# Reshaping a minibinder against a Bacteroides BT-3987-like protein

The target is a BT-3987-like N-terminal domain-containing protein from Bacteroides, and the sequence used may represent just one domain.

Target sequence: MKIRFYKLLTLSLLLIIGGACIEDNCDYDTLFPEEYNVVFALKNSLNETYIVDRSAETSIYTVTVLKGGAQPTMTGDVKIEPWTVEEIGDYGATIGRTYKLLPSTAYTLSETDLHFDGTVRGTDILVTFNQTAVYDFITNNSDAICVLPLRLVSQQNVDSEKESVLIEVKVK

The site centred on a target loop bearing Leu31, Phe32, Pro33 and Tyr36. Nearby lay Val39 on a strand, and further loops carrying Gly69 and Ala70, and Asp159 and Ser160. The starting binder was a helical protein of 65 residues.

Starting sequence: SEEEIKEKIKELIIENKDKANKAIKELFGDDIGPFANKLTLEDLLEILEKMSSKTRKKYLKILEQ

The two are predicted to dock like this:
């Protein structure tokens, strides 16, 4: 009798603690599916335009990566990578555009592998364009839209609506 | 009662799931935003069972507007 009541009381306490939050802090630990503990997103819109000005000293575009999710203190890892030629070609076909992928020799990324500790909510990646290489590429492909399409990749979750930026590159 | 509040919330979730997902985003803020709209009906019902009584009342208030 006593052991059975103790087990029932213990189970009831576990159910109350596990089934209902005592304070507003319950949103930290158990409310949401674990797959959403960490969710990465780009701050940038899907469609962005950058104009390379050869008279400027540098041509730098900022990509901002955000760490969200239900567990703000959990660490996270995310990569940024370009789309493939096939992927940008297929995407362009679906929206009636002719895209050409900016070659990897025409730009550099300040980082490609990002680590977020529990205190960091956002970080910037600098895209530095090689002005001459971009200019030459655009002039040799004047019948297409020159684009640098970038995506986030992680073993953790990425917001599918904010996973990519397509940087349309133009010249002055 | 708490049971009446939970049953009313369940009705509102089933009636308009998109509104129920938006209300989760409103209730829990920007960190939830990236996935709030992806929560399934089963997810919302489980979250409802785990919410504090205070949080359920706030959720109901948002859902009823």
């Amino acid at each position: 009798m006593k052991i059975r009541f103790y087990k029932l009381l213990t189970l009831s306490l576990l159910l109350i603690i596990g089934g209902a939050c005592i304070e507003d802090n319950c949103d930290y630990d158990t409310l949401f599916p674990e797959e959403y503990n960490v969710v990465f997103a780009l701050k940038n819109s899907l469609n962005e335009t950058y104009i390379v000005d050869r008279s400027a000293e540098t041509s730098i575009y900022t990509v901002t990566v955000l760490k969200g999710g239900a567990q703000p203190t959990m660490t996270g890892d995310v990569k940024i990578e370009p789309w493939t030629v096939e992927e940008i070609g297929d995407y362009g076909a679906t929206i009636g555009r002719t895209y050409k992928l900016l070659p990897s020799t025409a730009y550099t990324l300040s980082e490609t592998d990002l680590h977020f500790d529990g205190t960091v909510r956002g970080t910037d990646i600098l895209v530095t364009f090689n002005q001459t290489a971009v200019y030459d590429f655009i002039t040799n492909n004047s019948d297409a839209i020159c684009v640098l399409p970038l995506r986030l990749v992680s073993q953790q979750n990425v917001d599918s609506e904010k996973e990519s930026v397509l940087i349309e590159v133009k010249v002055k | 009662s708490e049971e009446e509040i939970k049953e009313k919330i369940k009705e509102l979730i089933i009636e308009n799931k998109d509104k129920a997902n938006k209300a989760i985003k409103e209730l829990f803020g920007d960190d939830i935003g990236p996935f709030a709209n992806k929560l399934t009906l089963e997810d919302l019902l489980e979250i409802l069972e785990k919410m504090s009584s205070k949080t359920r009342k706030k959720y109901l208030k948002i859902l009823e507007q």

Nothing here was made or assayed: all structures and binding outcomes are computed. Each design was built on, and compared with, the best one so far, called the reference. Substitutions always refer to the binder.

## Helices around the target's Phe32 loop

The first design, F35Y + K50L, was predicted to bind far worse than the starting sequence. In helix 3 of the binder, Phe35 had nestled among the target's Phe32, Tyr36, Val39, Gly69 and Ala70. In helix 4, Lys50 had hydrogen-bonded to the backbone of target Thr30 and rested against Leu31. Tyrosine brings a hydroxyl into a largely nonpolar spot, and leucine's side chain cannot hydrogen-bond. No reliable complex emerged, and either change could have been responsible.

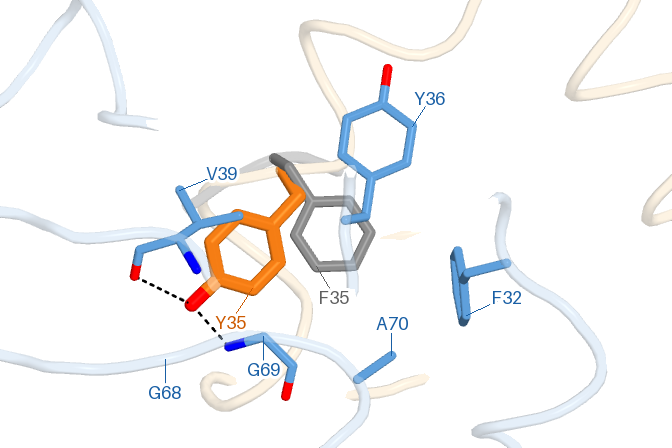
F35Y with target Phe32, Tyr36, Val39, Gly69 and Ala70, showing the old side chain in gray, the new one in orange and target residues in blue. Here and below, any dashes link polar atoms that lie close in one sampled model; only those that persist from model to model count as bonds in the text.

I24S + K50M was also expected to be a much weaker binder. Ile24, in binder helix 2, had touched target Phe32, and small, polar serine offers an aromatic ring little surface. Methionine keeps much of lysine's reach but lacks its amino group. With no dependable pose to inspect, both losses remained plausible causes.

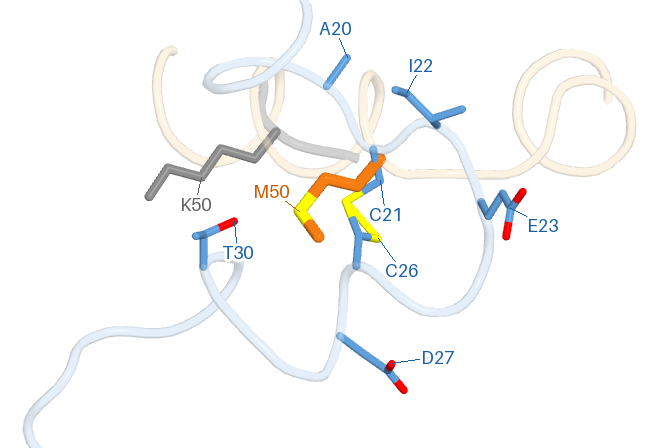
K50M laid onto the reference pose, with target residues including Cys26, Asp27 and Thr30.

With F35M + E49V, predicted binding again became far worse, and the binder's placement was uncertain. Glu49, in binder helix 4, had made no lasting contact with the target. Suspicion therefore fell on exchanging a rigid ring for flexible methionine, although valine, which favors helices less than glutamate, could also have contributed.

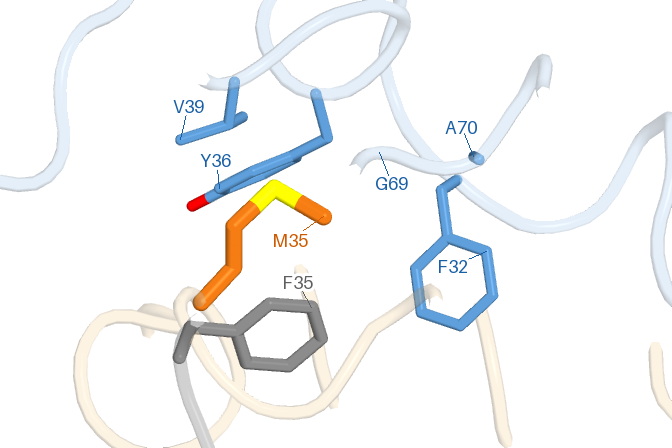
F35M with target Phe32, Tyr36, Val39, Gly69 and Ala70.

I32V + S52E was predicted to bind better and became the reference. Ile32, in binder helix 3, had packed against target Phe32 and Ala70; the shorter valine kept Phe32 and met Tyr28 in place of Ala70. Ser52, in a binder loop, had made no steady contact, whereas glutamate lay against target Asn25 and hydrogen-bonded to its backbone. The new contacts may have outweighed two drawbacks: Glu52 sat near the like charge of target Asp24, and binder Pro34 lost touch with Asp159. Neither substitution could be credited separately.

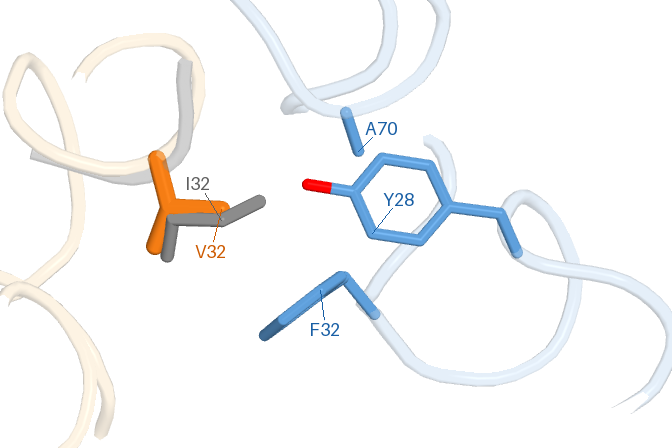
I32V with target Tyr28, Phe32 and Ala70.

The next design, I47F + K50L, was expected to be a far weaker binder than this new reference. Ile47, in binder helix 4, had fitted against target Leu31 and Phe32. A phenyl ring might have crowded that spot, while Leu50 gave up the bond to the target's Thr30 backbone. The model found no convincing arrangement, leaving both ideas unconfirmed.

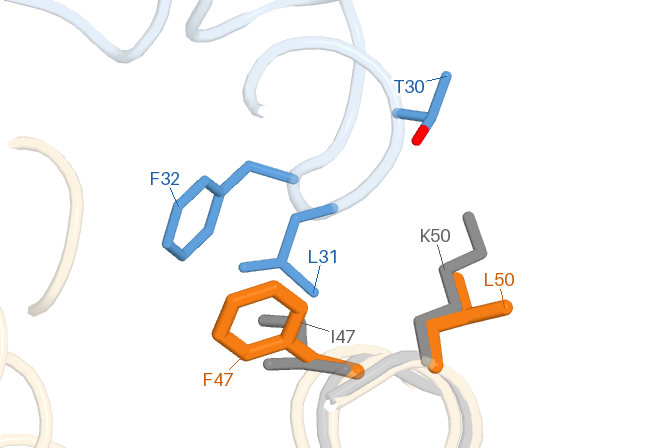
I47F + K50L laid onto the reference pose, with target Thr30, Leu31 and Phe32.

For I24M + K50M, the prediction was likewise much worse binding, without a trustworthy pose. Unlike serine, methionine at binder position 24 kept a sizeable nonpolar group to offer target Phe32. The feature shared with the earlier pair was the loss of binder Lys50, which suggested, without proving, that its hydrogen bond mattered.

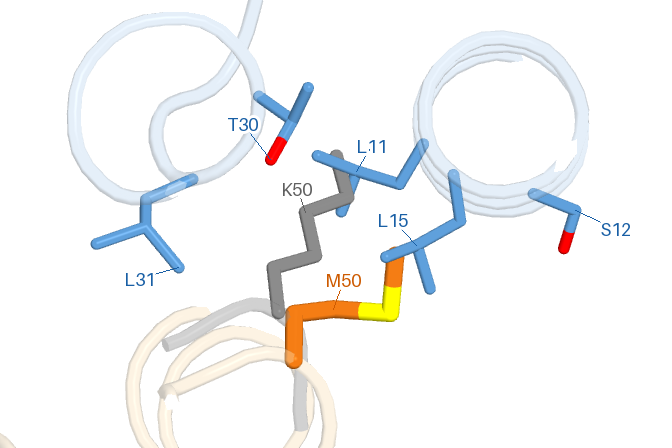
K50M with target Leu11, Ser12, Leu15, Thr30 and Leu31.

## Helix 3 and the loop at position 52

P34Y + E52V was predicted to bind far worse. Pro34, in binder helix 3, had touched target Val39, and tyrosine is much larger. In the binder loop, valine removed the charge near target Asp24, but also the carboxylate available to bond with the Asn25 backbone. No well-defined complex formed in the model, and this pair alone could not show which change was costly.

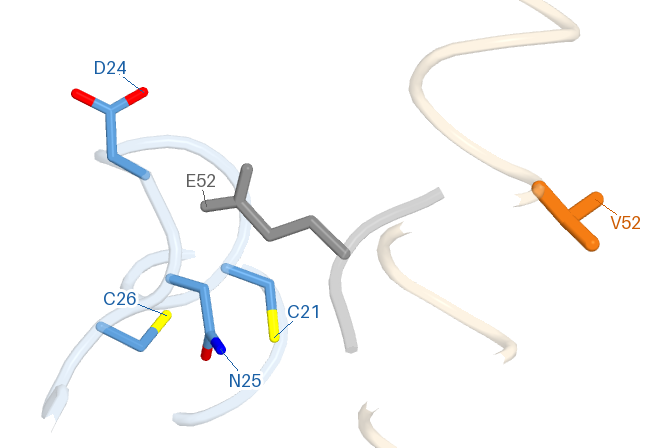
E52V laid onto the reference pose, with target Cys21, Asp24, Asn25 and Cys26.

## The pocket around binder Phe35

F35L on its own was expected to make a much weaker binder. Leucine is hydrophobic too, yet the binder no longer settled into a clear position. The pocket lined by target Phe32, Tyr36, Val39, Gly69 and Ala70 therefore seemed to need more than a greasy side chain. A broad, flat ring can meet aromatic neighbours and lie close to a glycine backbone in ways that branched leucine cannot.

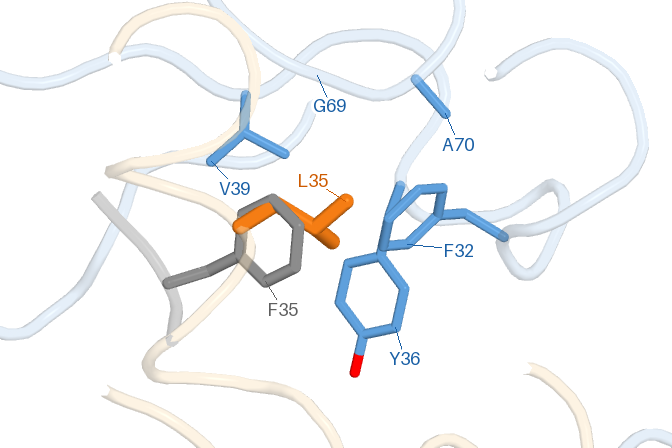
F35L with target Phe32, Tyr36, Val39, Gly69 and Ala70.

Predicted binding was also far worse for F35L + K50R, again with no reliable pose. Arginine preserves a positive charge and could in principle donate a hydrogen bond to target Thr30. It did not rescue Leu35, but because that substitution was so damaging alone, little was learned about arginine itself.

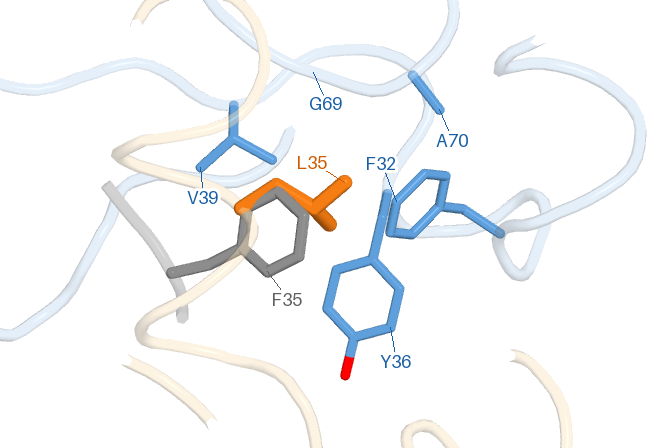
F35L, from the design that also carried K50R, with target Phe32, Tyr36, Val39, Gly69 and Ala70.

F28R + F35Q gave what was expected to be a far weaker binder, with no credible placement on the target. Phe28, in binder helix 2, had packed against target Tyr28, Leu31 and Phe32. Two rings that had flanked the target's Phe32 thus gave way to charged and polar groups, which are costly to bury without hydrogen-bond partners.

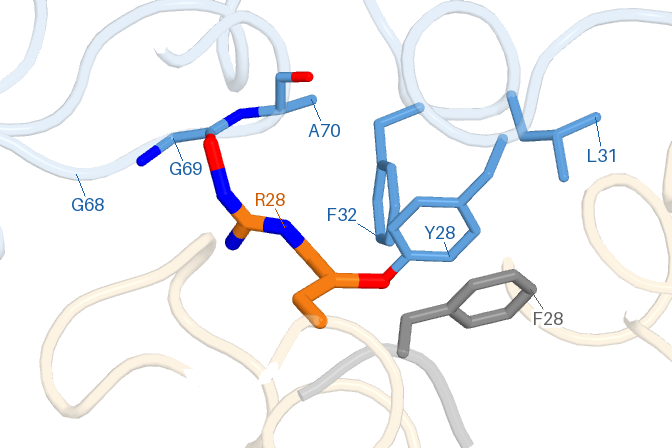
F28R with target residues including Tyr28, Leu31 and Phe32.

The F35L + D43F design was predicted to bind much worse. Asp43, in binder helix 4, had rested on target Pro33. Aromatic rings often stack well on proline, but no firm pose appeared to support that here, and Leu35 was enough to account for the decline.

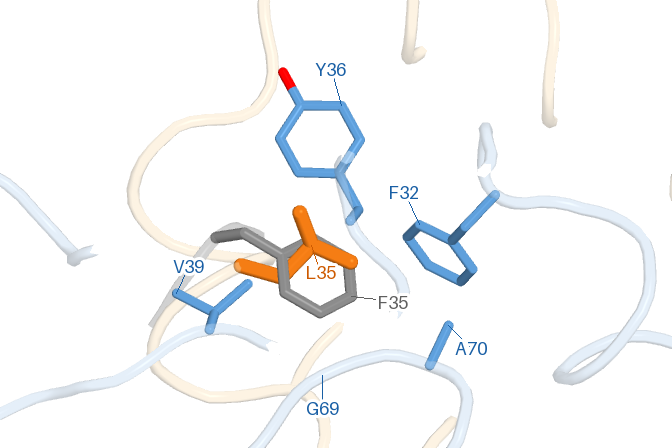
F35L, from the design that also carried D43F, with target Phe32, Tyr36, Val39, Gly69 and Ala70.

F35V alone also led to far worse predicted binding and an unresolved pose. Valine probably could not span the space between the target's Phe32 loop and its Gly69 and Ala70. Taken with the other replacements, this suggested a pocket suited to a flat ring with no polar group. The reference kept Phe35.

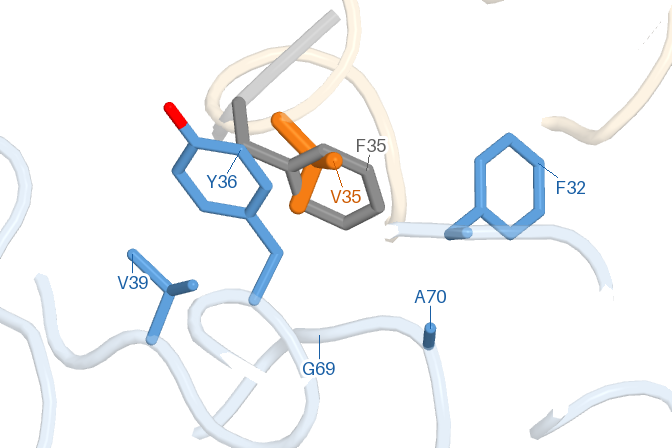
F35V laid onto the reference pose, with target Phe32, Tyr36, Val39, Gly69 and Ala70.

## The loop after helix 3

L39M was expected to be a weaker binder, though the drop was less severe. Leu39, in the binder loop between helices 3 and 4, had touched target Phe32, Pro33 and Tyr36. Methionine kept the two aromatic partners but lost Pro33, and the pose shifted. A new hydrogen bond from binder Asp43 to target Tyr36 apparently did not compensate. Leucine's compact branching may have seated the loop better, and it was retained.

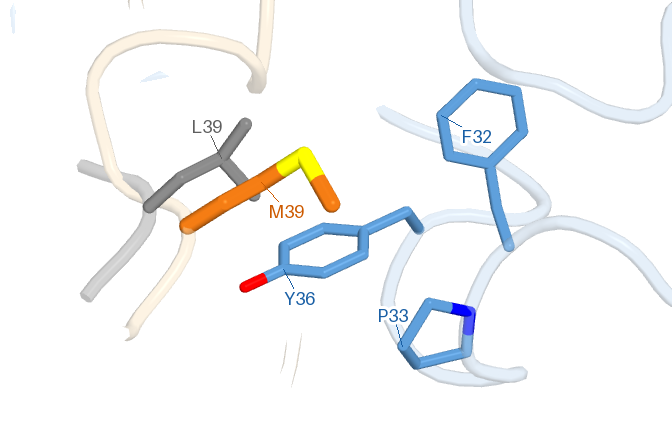
L39M with target Phe32, Pro33 and Tyr36.

## Helix 3 along the target's strands

P34Y, this time alone, was predicted to bind far better and became the reference. Where proline had reached only target Val39, tyrosine spread across Val39, Ala41, Leu66, Lys67 and Gly68. Binder Asp31 also gained contact with target Pro72, while binder Ile24 and Leu39 lost contact with Phe32. Covering this largely nonpolar strand surface probably drove the gain. The result also pointed to E52V as the liability in the earlier pair, at least in that combination.

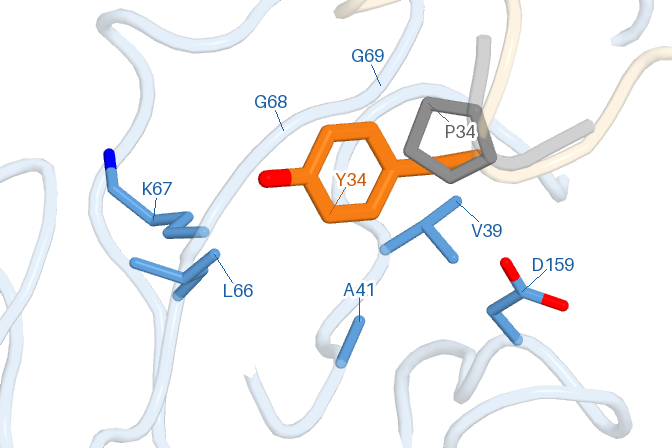
P34Y with target residues including Val39, Ala41, Leu66, Lys67 and Gly68.

F28Y + D31M was expected to be a far weaker binder than the Tyr34 reference. Binder Tyr28 kept phenylalanine's packing on target Leu31 and Phe32 and added packing and a backbone hydrogen bond with the target's own Tyr28. In helix 3, methionine retained Asp31's backbone bond to target Gly69 and its contact with Pro72, but traded a salt bridge with Arg121 for packing on Arg121 and Gly68. Binder Ile24 even regained target Phe32. These contacts did not explain so large a decline.

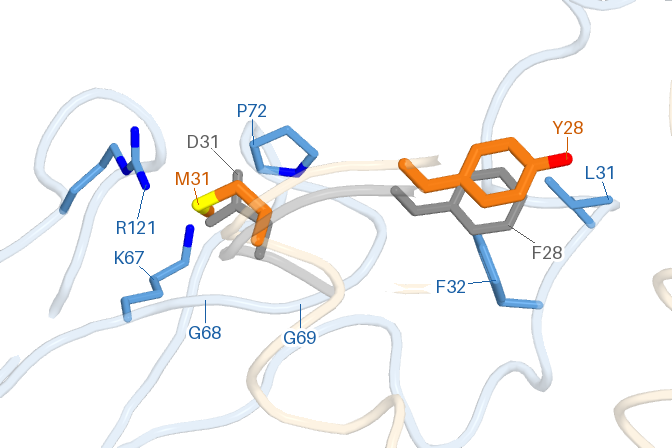
F28Y + D31M with target residues including Leu31, Phe32, Gly69, Pro72 and Arg121.

Better binding was predicted for D31N + Y34F, and both substitutions were kept. Binder Asn31 preserved the backbone bond to target Gly69 and the contact with Pro72, without the salt bridge to Arg121. That bridge was thus dispensable here, and its loss was unlikely to be the whole story for Met31. Binder Phe34 held all of tyrosine's contacts and added target Phe40. Shedding the hydroxyl may have let the ring sit more snugly, though neither change was examined alone.

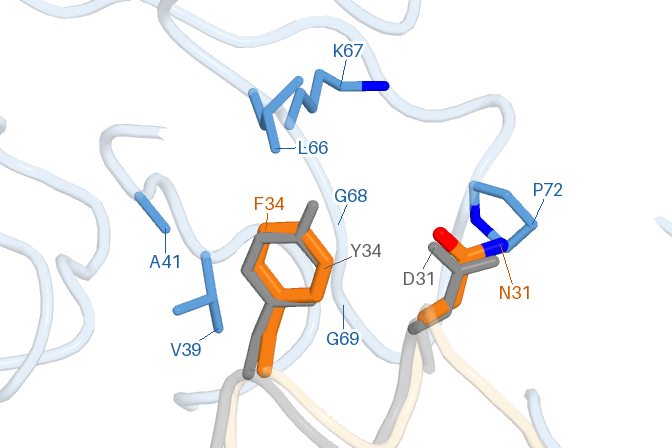
D31N + Y34F with target Val39, Ala41, Leu66, Lys67, Gly68, Gly69 and Pro72.

## The assembled interface

The best design overall differed from the start by D31N + I32V + P34F + S52E. It was predicted to bind far better than the starting sequence, with a confidently modelled interface.

Final sequence: SEEEIKEKIKELIIENKDKANKAIKELFGDNVGFFANKLTLEDLLEILEKMESKTRKKYLKILEQ

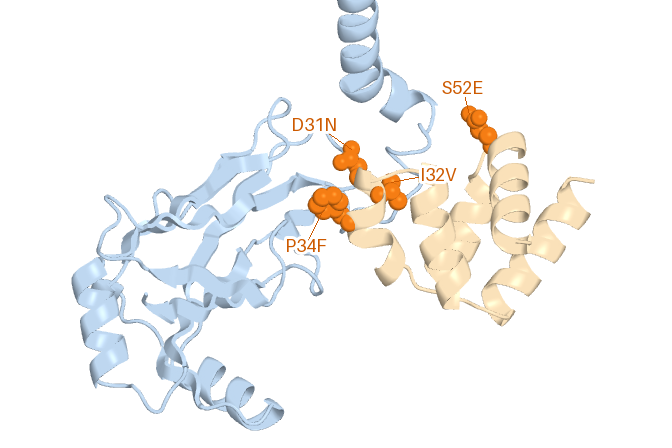
The whole final complex, with the target in pale blue, the binder in pale orange and side chains that differ from the start as orange spheres.

The predictions favored two neighbouring aromatic rings on binder helix 3. Position 35 called for phenylalanine, between the target's Phe32 loop and Gly69 and Ala70. Position 34 called for phenylalanine or tyrosine, lying across the strands bearing target Val39, Ala41 and Leu66.

Around them, the favored design covered the target's loop from Tyr28 to Tyr36 with the binder's nonpolar Phe28, Val32, Leu39 and Ile47. Hydrogen bonds edged this core: the backbone of binder Asn31 to target Gly69, Asn37 to target Glu161, Lys38 to target Ser160, and Lys50 to the backbone of target Thr30.

The predictions argued most clearly against leucine or valine at binder position 35, and less sharply against methionine at 39. They also gave reason for caution about nonpolar replacements for Lys50 or Glu52, about F28Y + D31M, and about I47F, although these were seen only in pairs and Glu52 made no steady contact in the final complex.